# Designing a nanobody against an Mlp-like protein

The target is an Mlp-like protein from Thalictrum thalictroides. Its binding site combines helices, loops and strand residues, mixing acidic, polar and hydrophobic side chains.

Target sequence: MAAAESNKLDIATDVKCPPHKFYEMLKYTLHHLPLAFPETFKTTEILEGDGESVGTIRLWTYVLPGTTEVLSCKEKVEVIDDENMWIVCKVLEGDLLDQYQHFQIKIHVIPQNEGCSVKWTVEYGKCSEGISDPHHYLDLFVMNNNKLDAYIASKA

Starting nanobody: QVQLVESGGGLVRPGGSLRLSCAASGSTFSIYAMGWYRQAPGKQRELVARININGLINYADSVKGRFTISRDNAKNAVYLQMNSLKPEDTAVYYCNAEVVGRITEDYWGQGTQVTVSS

Here is the predicted structure of the unmutated complex.
Amino acid sequence: MAAAESNKLDIATDVKCPPHKFYEMLKYTLHHLPLAFPETFKTTEILEGDGESVGTIRLWTYVLPGTTEVLSCKEKVEVIDDENMWIVCKVLEGDLLDQYQHFQIKIHVIPQNEGCSVKWTVEYGKCSEGISDPHHYLDLFVMNNNKLDAYIASKA
Amino acid sequence: QVQLVESGGGLVRPGGSLRLSCAASGSTFSIYAMGWYRQAPGKQRELVARININGLINYADSVKGRFTISRDNAKNAVYLQMNSLKPEDTAVYYCNAEVVGRITEDYWGQGTQVTVSS
């Protein structure tokens, strides 16, 4: 029996923000993403939970870079590991599930000598063999890192 | 539908350079995220370099600093400059075009062989 290998992609970028400050943005103030990256993120809404802990469910509306169609995504925070500074979210509903059977995002803030590296890992299944790997979402995540880094710097 | 034709592959010694070209036809080139993938015998196809519609570039770790992707929308072309080539870069290199949207679609070229050997 061939184990269905998990489809995984990751990407990381270096940001100037101190690791704990970036991590706190992801954990506590991610609702600022439409302010930091308004070209893409239009709205965010907490549907369930407190916005800070496992079990939080958020609804996002957004536009993929280079496109004009407004998409939606409902995601749930599955894991928070403060010690190692990573968070796991699972997509429950949304337009991207038209292509992917499941879609889980891990965000890992990794300290560096200056600033940090922010690594996004996607674990996903394709609805059919003809579906593209989600490099277009990795593009979005790289842009998220850069926009959030700039936003944090602008508020210091 | 976009049609992709790669060229520029060949045999080169370690430390040498090659420039791959990918010519696109049949559709508006500027709407595609463009990429180079490679596949060595017995291995899975892997991303080498990608340049999206906004100019964001990503490289595989194994090629960072040695390879450069670029695009010329006026010529409907994408290029891969490969410097400091190593035997492990030996593979068939494929051009990829991707239309990003609610449903994202891929198009592939036929591939061009790159062989790095002493």
């Amino acid at each position: 029996m061939a184990a269905a290998e998990s489809n995984k992609l990751d990407i990381a970028t270096d940001v100037k923000c101190p690791p704990h400050k970036f991590y706190e943005m992801l954990k506590y103030t991610l609702h600022h993403l439409p302010l930091a990256f308004p070209e893409t993120f239009k709205t965010t809404e907490i549907l369930e939970g407190d916005g800070e802990s496992v079990g939080t469910i958020r609804l996002w509306t957004y536009v993929l870079p280079g496109t004009t169609e407004v998409l939606s995504c409902k995601e749930k925070v599955e894991v928070i590991d403060d010690e190692n500074m990573w968070i796991v979210c699972k997509v429950l509903e949304g337009d991207l599930l038209d292509q992917y059977q499941h879609f889980q995002i891990k965000i890992h803030v990794i300290p560096q000598n200056e600033g940090c590296s922010v690594k996004w890992t996607v674990e996903y299944g394709k609805c059919s063999e003809g579906i593209s790997d989600p490099h277009h979402y990795l593009d979005l995540f790289v842009m998220n890192n850069n926009k959030l880094d700039a936003y944090i710097a602008s508020k210091a | 539908q976009v049609q992709l034709v790669e060229s520029g592959g060949g045999l080169v010694r370690p430390g040498g350079s090659l420039r791959l070209s990918c010519a696109a036809s049949g559709s508006t080139f500027s709407i595609y995220a463009m990429g180079w993938y490679r596949q060595a015998p017995g291995k899975q196809r892997e991303l080498v370099a990608r340049i999206n519609i906004n100019g964001l570039i990503n490289y595989a770790d194994s090629v960072k600093g040695r390879f450069t992707i670029s695009r010329d929308n006026a010529k409907n072309a994408v290029y891969l400059q490969m410097n400091s080539l190593k035997p492990e870069d030996t593979a068939v290199y494929y051009c990829n075009a991707e239309v990003v949207g609610r449903i994202t679609e891929d198009y592939w070229g036929q591939g061009t062989q790159v062989t790095v050997s002493s």

All structures and outcomes here are computed, so each verdict on binding is a prediction from a modelled interface, not a measurement. Numbering runs sequentially along each chain rather than following an antibody scheme. Each mutant is built from, and compared with, the working design, meaning the best so far. Residues belong to the nanobody unless marked as the target's.

## CDR2 and CDR3 against the helices

What do Leu56→Phe and Thr104→Ala do? In CDR2, Leu56 rests on target Asp139 and Val142; in CDR3, Thr104 hydrogen-bonds to target Gln99, Ser132 and His136.

Prediction: The modelled interface deteriorates. Phe56 meets target Ile11, Thr13 and Val142, while Asn58 loses its hydrogen bond to target Asp139. Ala104 keeps its backbone bond to target Gln99 but has no hydroxyl for target His136, which may contribute.

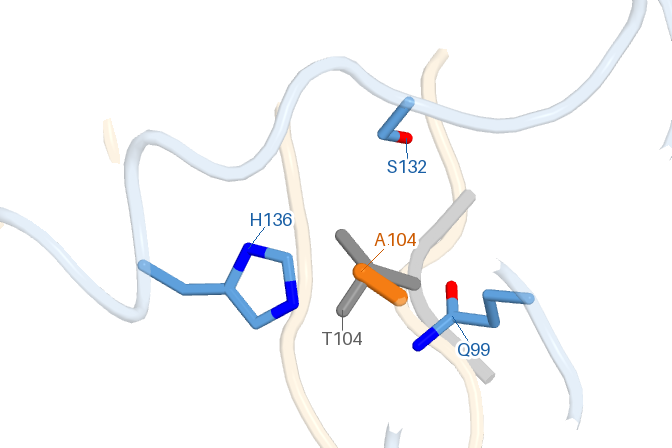
Thr104→Ala beside target Gln99, Ser132 and His136, with the old side chain gray, the new orange and target residues blue. Throughout, dashed lines are the polar contacts of just the one model drawn; a bond that most other predictions lack is treated as absent in the text.

How do Gly101→Ala, Glu105→Ser and Asp106→Asn fare in CDR3? Gly101 skims target Leu64, Thr67 and Gln99; Glu105 grazes target Ser132, to which Asp106 hydrogen-bonds.

Prediction: These swaps are predicted to diminish binding. Ala101 adds no contact and Ser105 has no lasting partner. Asn106 still bonds to target Ser132, but the backbone of Thr104 no longer does, a possible cost.

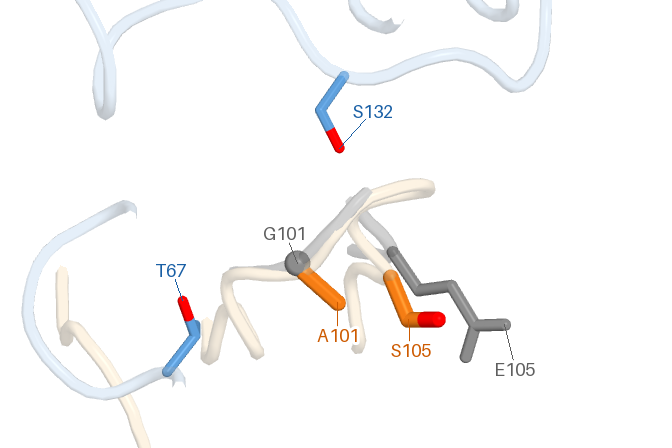
Gly101→Ala and Glu105→Ser near target Thr67 and Ser132.

What follows from Arg50→His and Ile53→Leu in CDR2? Arg50 lies against target His135 and forms a salt bridge with target Asp139; Ile53 touches target Gly66.

Prediction: The modelled interface deteriorates sharply, and the nanobody cannot be placed reliably. Histidine, shorter and mostly neutral, probably cannot replace the salt bridge, though Leu53 may also matter.

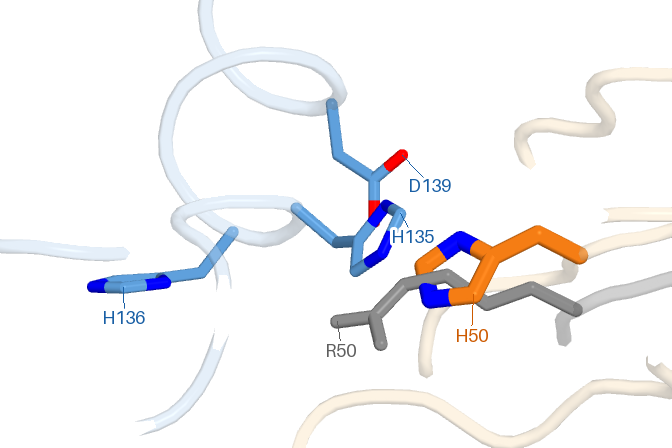
Arg50→His with target His135, His136 and Asp139.

What about Asn58→Thr, Arg102→Lys and Thr104→Ser? Asn58 in CDR2 touches target Ile11 and bonds to target Asp139. Arg102 in CDR3 lies against target Glu69, Leu71 and Asp95, pairing with the glutamate, while Thr104 presses on target Ser132 and His136.

Prediction: The modelled interface improves, and this mutant becomes the working design. Thr58 retains only target Ile11, Lys102 forms its salt bridge with target Asp95, and Ser104 still bonds to target Gln99 and His136. Glu98 gains hydrogen bonds to target Ser132 and His136. Keeping the charge and hydroxyl on smaller side chains may ease the fit of CDR3.

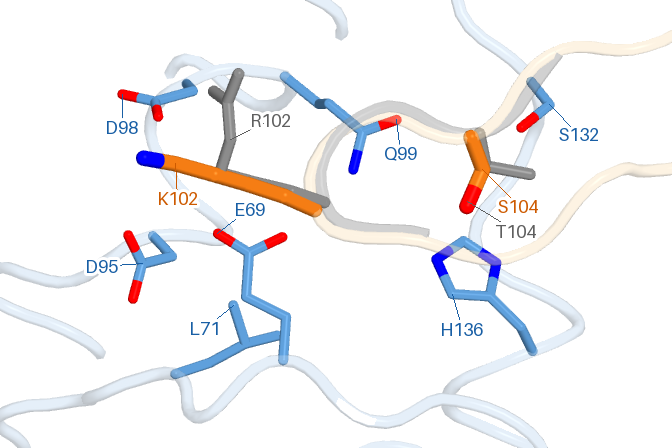
Arg102→Lys and Thr104→Ser among target Glu69, Asp95, Gln99 and His136.

How does Leu56→Phe behave alongside Ile103→Ser? Leu56 now contacts target Asp139, Val142 and Met143, and Ile103 in CDR3 leans on target Gln99.

Prediction: The pair is predicted to diminish binding greatly, and no dependable arrangement emerges. The ring may fit poorly against the helix, while serine gives up nonpolar surface.

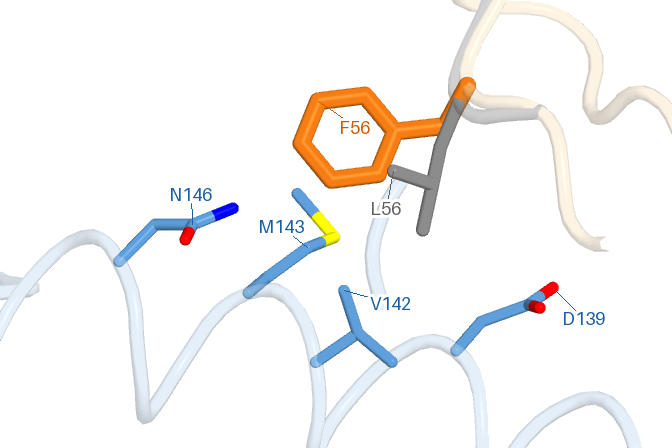
Leu56→Phe, laid onto the earlier design's pose, near target Asp139, Val142 and Met143.

## The target's loops and neighbouring helix

What happens with Asn54→Ser, Gly101→Tyr and Asp106→Ser? Asn54 in CDR2 brushes target Pro65 and Gly66, Gly101 grazes target Leu64 and Gln99, and Asp106 rests on target Ser132.

Prediction: The modelled interface deteriorates severely, leaving the nanobody's position uncertain. Replacing flexible glycine with a large ring could distort CDR3, but that swap is not tested alone.

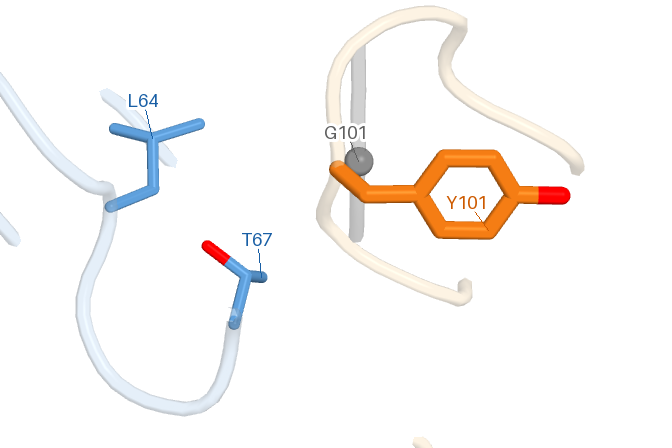
Gly101→Tyr beside target Leu64 and Thr67.

What if the swaps are Asn54→Lys and Asp106→Asn? Again, Asn54 skims target Pro65 and Gly66, and Asp106 touches target Ser132.

Prediction: This mutant is expected to diminish binding. Lys54 reaches target Pro65, and Asn106 and Ser104 bond to target Ser132. However, target His136 loses its hydrogen bond with Ser104 and its packing with Glu98, which may outweigh those gains.

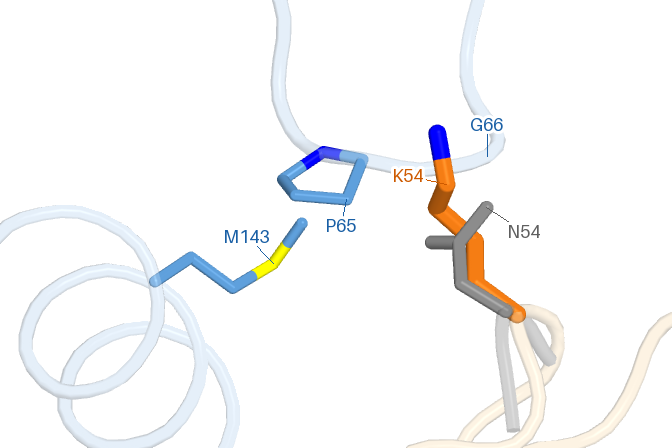
Asn54→Lys near target Pro65, Gly66 and Met143.

Where do Arg50→Gly, Asn52→His and Asp106→Ala lead? Arg50 pairs with target Asp139, its CDR2 neighbour Asn52 lightly touches target Asp139 and Met143, and Asp106 meets target Ser132.

Prediction: A large deterioration follows, with no trustworthy model of the complex. Glycine cannot form the salt bridge, a plausible cause among these simultaneous changes.

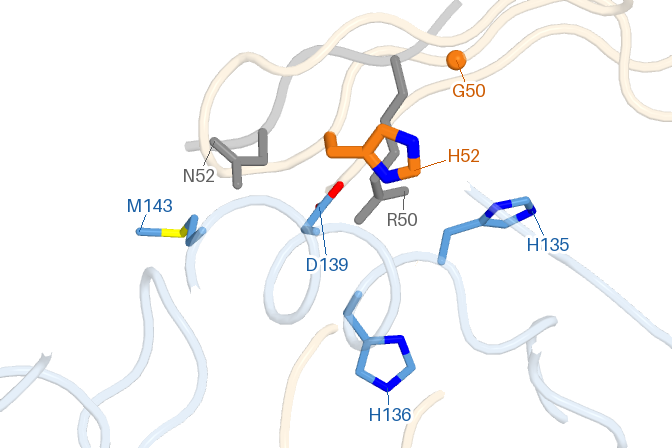
Arg50→Gly and Asn52→His with target His135, Asp139 and Met143.

What comes of Asn54→Val and Glu105→Leu? Asn54 only brushes target Pro65 and Gly66, and Glu105 has no consistent partner.

Prediction: The swaps are predicted to boost binding, and both enter the working design. Val54 nestles against target Pro65 and Met143, Leu105 grazes target Gly130 and Ser132, and Asp106 regains its bond to target Ser132. Valine plausibly suits its nonpolar neighbours, although Leu105 may share the credit.

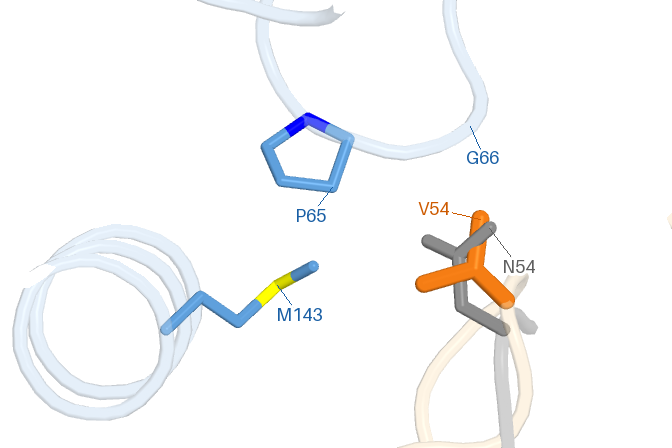
Asn54→Val beside target Pro65, Gly66 and Met143.

## The middle of CDR3

How do Val100→Arg and Ser104→Gly affect the fit? Val100 sits against target Leu64, Thr67 and His136. Ser104 bonds to target Gln99 and Ser132 through its backbone, and to target His136 through its hydroxyl.

Prediction: The modelled interface deteriorates markedly. Arg100 keeps only target Thr67, Gly104 scarcely reaches target Gln99, and Val54 loses its packing. Lost nonpolar contact and lost hydrogen bonds probably both contribute.

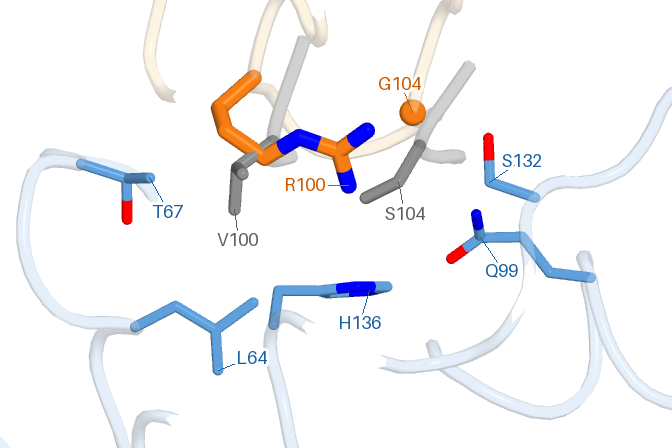
Val100→Arg and Ser104→Gly among target Leu64, Thr67, Gln99 and His136.

And Val100→Phe with Ser104→Leu? Both old residues meet target His136, valine by packing and serine by hydrogen bonding.

Prediction: Expected binding diminishes steeply, and the model finds no convincing placement. The larger side chains may crowd that histidine, and leucine offers it no hydroxyl.

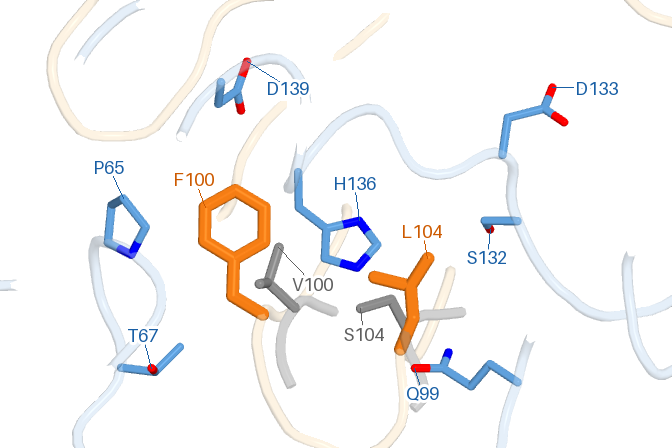
Val100→Phe and Ser104→Leu near target Thr67, Gln99 and His136.

What results from Ser104→Phe and Leu105→Ile? Ser104 links target Gln99, Ser132 and His136, while Leu105 skims target Gly130 and Ser132.

Prediction: Here the modelled interface deteriorates greatly. Phe104 lies against target Gln99, Tyr100, His136 and Tyr137, and Ile105 makes no lasting contact. The added packing apparently cannot repay the loss of serine's hydrogen bonds.

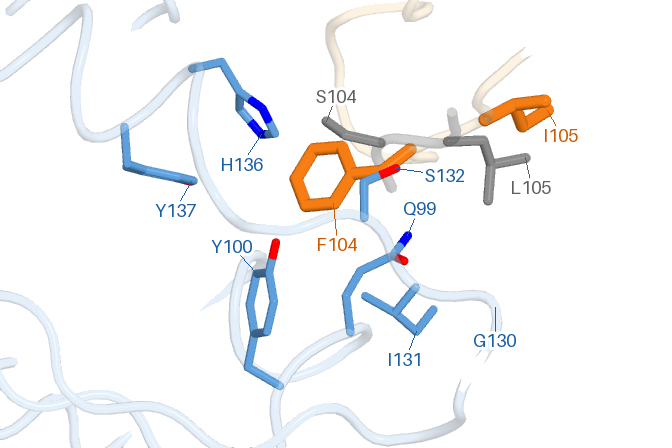
Ser104→Phe and Leu105→Ile with target Gln99, Tyr100, Ser132, His136 and Tyr137.

How do Asn52→Phe, Ser104→Leu and Asp106→Arg compare? Asn52 now hydrogen-bonds to target Asp139, Ser104 to target His136, and both Ser104 and Asp106 to target Ser132.

Prediction: Together they are predicted to diminish binding severely, and the complex has no reliable geometry. Each replaces a small hydrogen-bonding residue with a bulkier one, so any could be responsible.

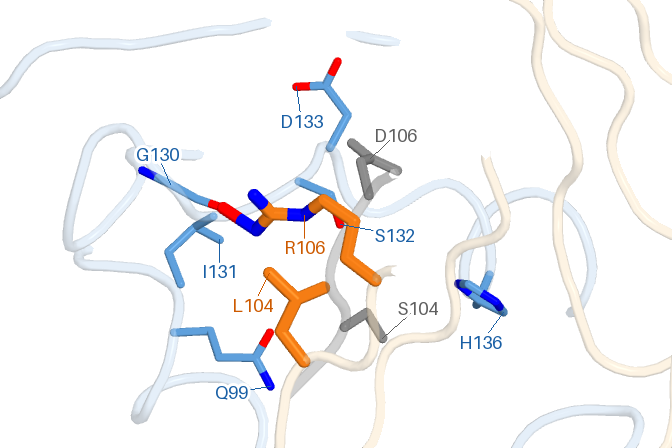
Ser104→Leu and Asp106→Arg beside target Gln99, Ser132 and His136.

What does pairing Ile53→Thr with Ser104→Phe do? Ile53 rests on target Gly66, and Ser104 bonds to target Gln99, Ser132 and His136.

Prediction: The modelled interface deteriorates sharply. Thr53 gains a hydrogen bond to the backbone of target Pro65, but Phe104 merely presses on target Gln99 and His136. Losing serine's bonds is again a likely cost.

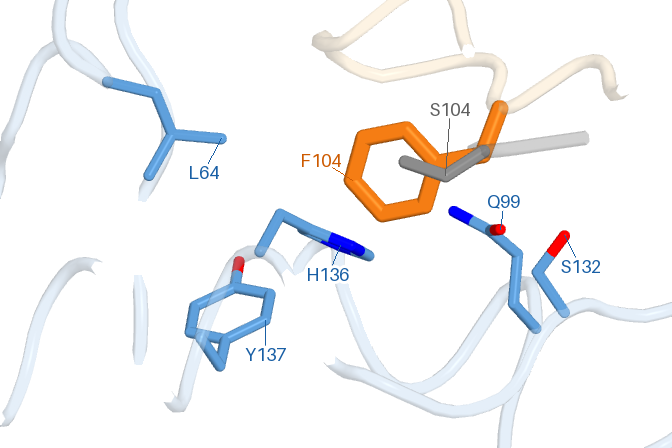
Ser104→Phe near target Gln99, Ser132 and His136.

What about Lys102→Ile and Leu105→Asn? Lys102 now forms salt bridges with target Glu69 and Asp95, whereas Leu105 just brushes target Gly130 and Ser132.

Prediction: Computed binding diminishes greatly, with no well-defined placement. Isoleucine cannot complement the acidic patch, which seems the likelier problem, though Asn105 is not ruled out.

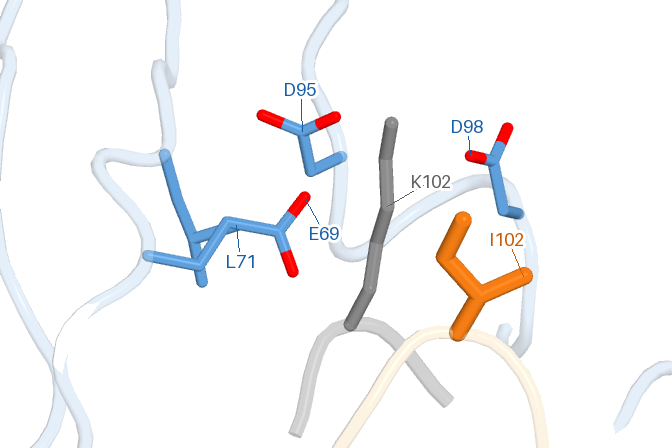
Lys102→Ile, laid onto the earlier design's pose, near target Glu69, Leu71 and Asp95.

## The flanks of CDR3 and the other loops

What changes with Phe29→Ser and Asp106→Ser? Phe29 in CDR1 has no regular target partner, while Asp106 bonds to target Ser132 through side chain and backbone.

Prediction: The modelled interface improves, making this the working design. Ser29 remains unengaged, and Ser106 bonds backbone to backbone with target Gly130. Tyr32 now meets target Thr67 and His136, and Lys102 bonds to the backbone of target Val70, although CDR2 loses some packing. The loops may have resettled in response to either swap.

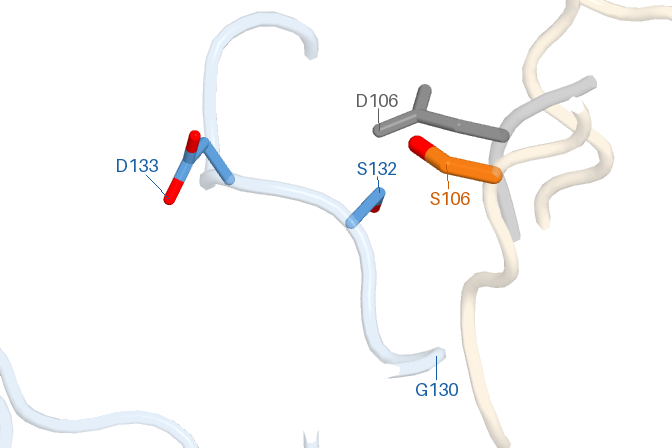
Asp106→Ser beside target Gly130, Ser132 and Asp133.

How do Arg50→Tyr and Leu105→Trp fare? Arg50 touches target His135 and pairs with target Asp139; Leu105 now rests on target Ile131.

Prediction: They are predicted to diminish binding. Tyr50 keeps the same partners, and Trp105 covers target Gly130 and Ile131. A neutral hydrogen bond replaces the salt bridge to target Asp139, probably a poorer match for its charge.

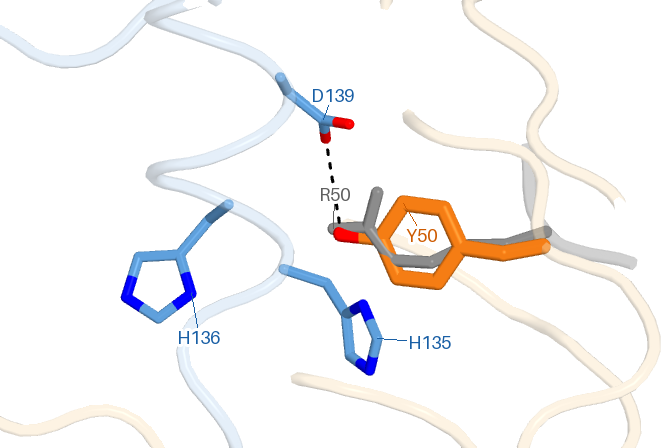
Arg50→Tyr with target His135, His136 and Asp139.

What follows from Glu98→His, Ile103→Leu and Ser104→Tyr in CDR3? Glu98 grazes target His135 and His136, Ile103 contacts target Asp98 and Gln99, and the Ser104 hydroxyl bonds to target His136.

Prediction: The modelled interface deteriorates. His98 meets target Ser132 and His136, and Leu103 retains only target Gln99. Tyr104 preserves the backbone bonds but not the bond to target His136. Lys102 also loses its bonds to target Val70 and Asp95, suggesting that the disturbance spreads along CDR3.

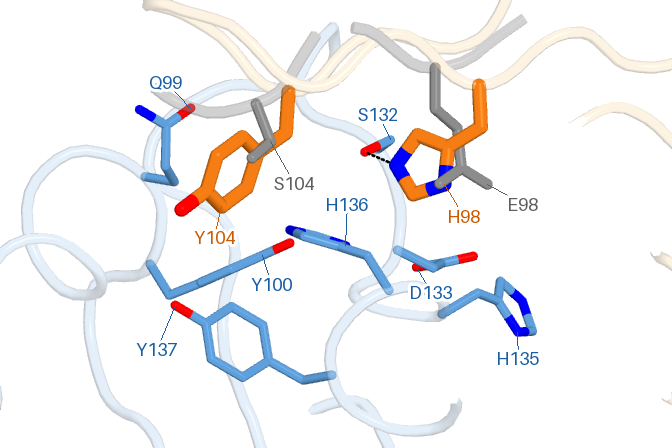
Ser104→Tyr and Glu98→His among target Gln99, Ser132, His135 and His136.

## The whole interface

The best design carries Phe29→Ser, Asn54→Val, Asn58→Thr, Arg102→Lys, Thr104→Ser, Glu105→Leu and Asp106→Ser. Its interface is confidently modelled, and the swaps together are predicted to boost binding greatly over the start.

Final sequence: QVQLVESGGGLVRPGGSLRLSCAASGSTSSIYAMGWYRQAPGKQRELVARINIVGLITYADSVKGRFTISRDNAKNAVYLQMNSLKPEDTAVYYCNAEVVGKISLSYWGQGTQVTVSS

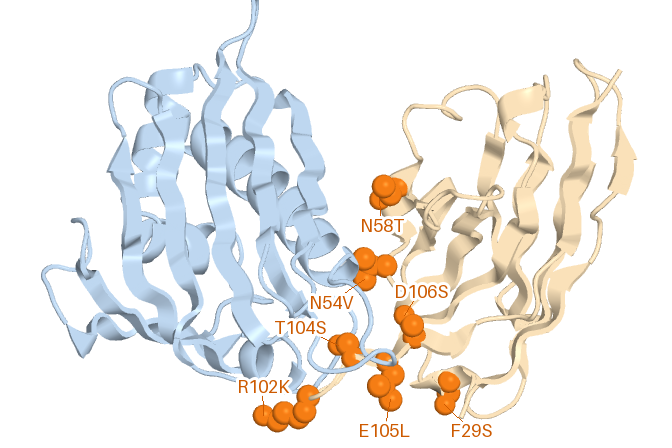
The final complex, with the target pale blue, the nanobody pale orange and side chains that differ from the start as orange spheres.

The predictions favor positive charges facing the target's acids: Arg50 for target Asp139, and Lys102 for target Glu69 and Asp95. At position 104 they favor a small hydroxyl-bearing residue that bonds to target His136 while its backbone engages target Gln99 and Ser132. Aliphatic side chains at 53, 54, 56, 100, 103 and 105 supply packing, supported by polar Asn52 and Ser106, by Tyr32, and by framework Tyr37 and Leu47 against target His135.

Because swaps always come in groups, each preference is an inference. The predictions argue against removing either positive charge, enlarging positions 56, 100 or 101, and making position 104 bulky or stripping its hydroxyl, even when the replacement touches more of the target.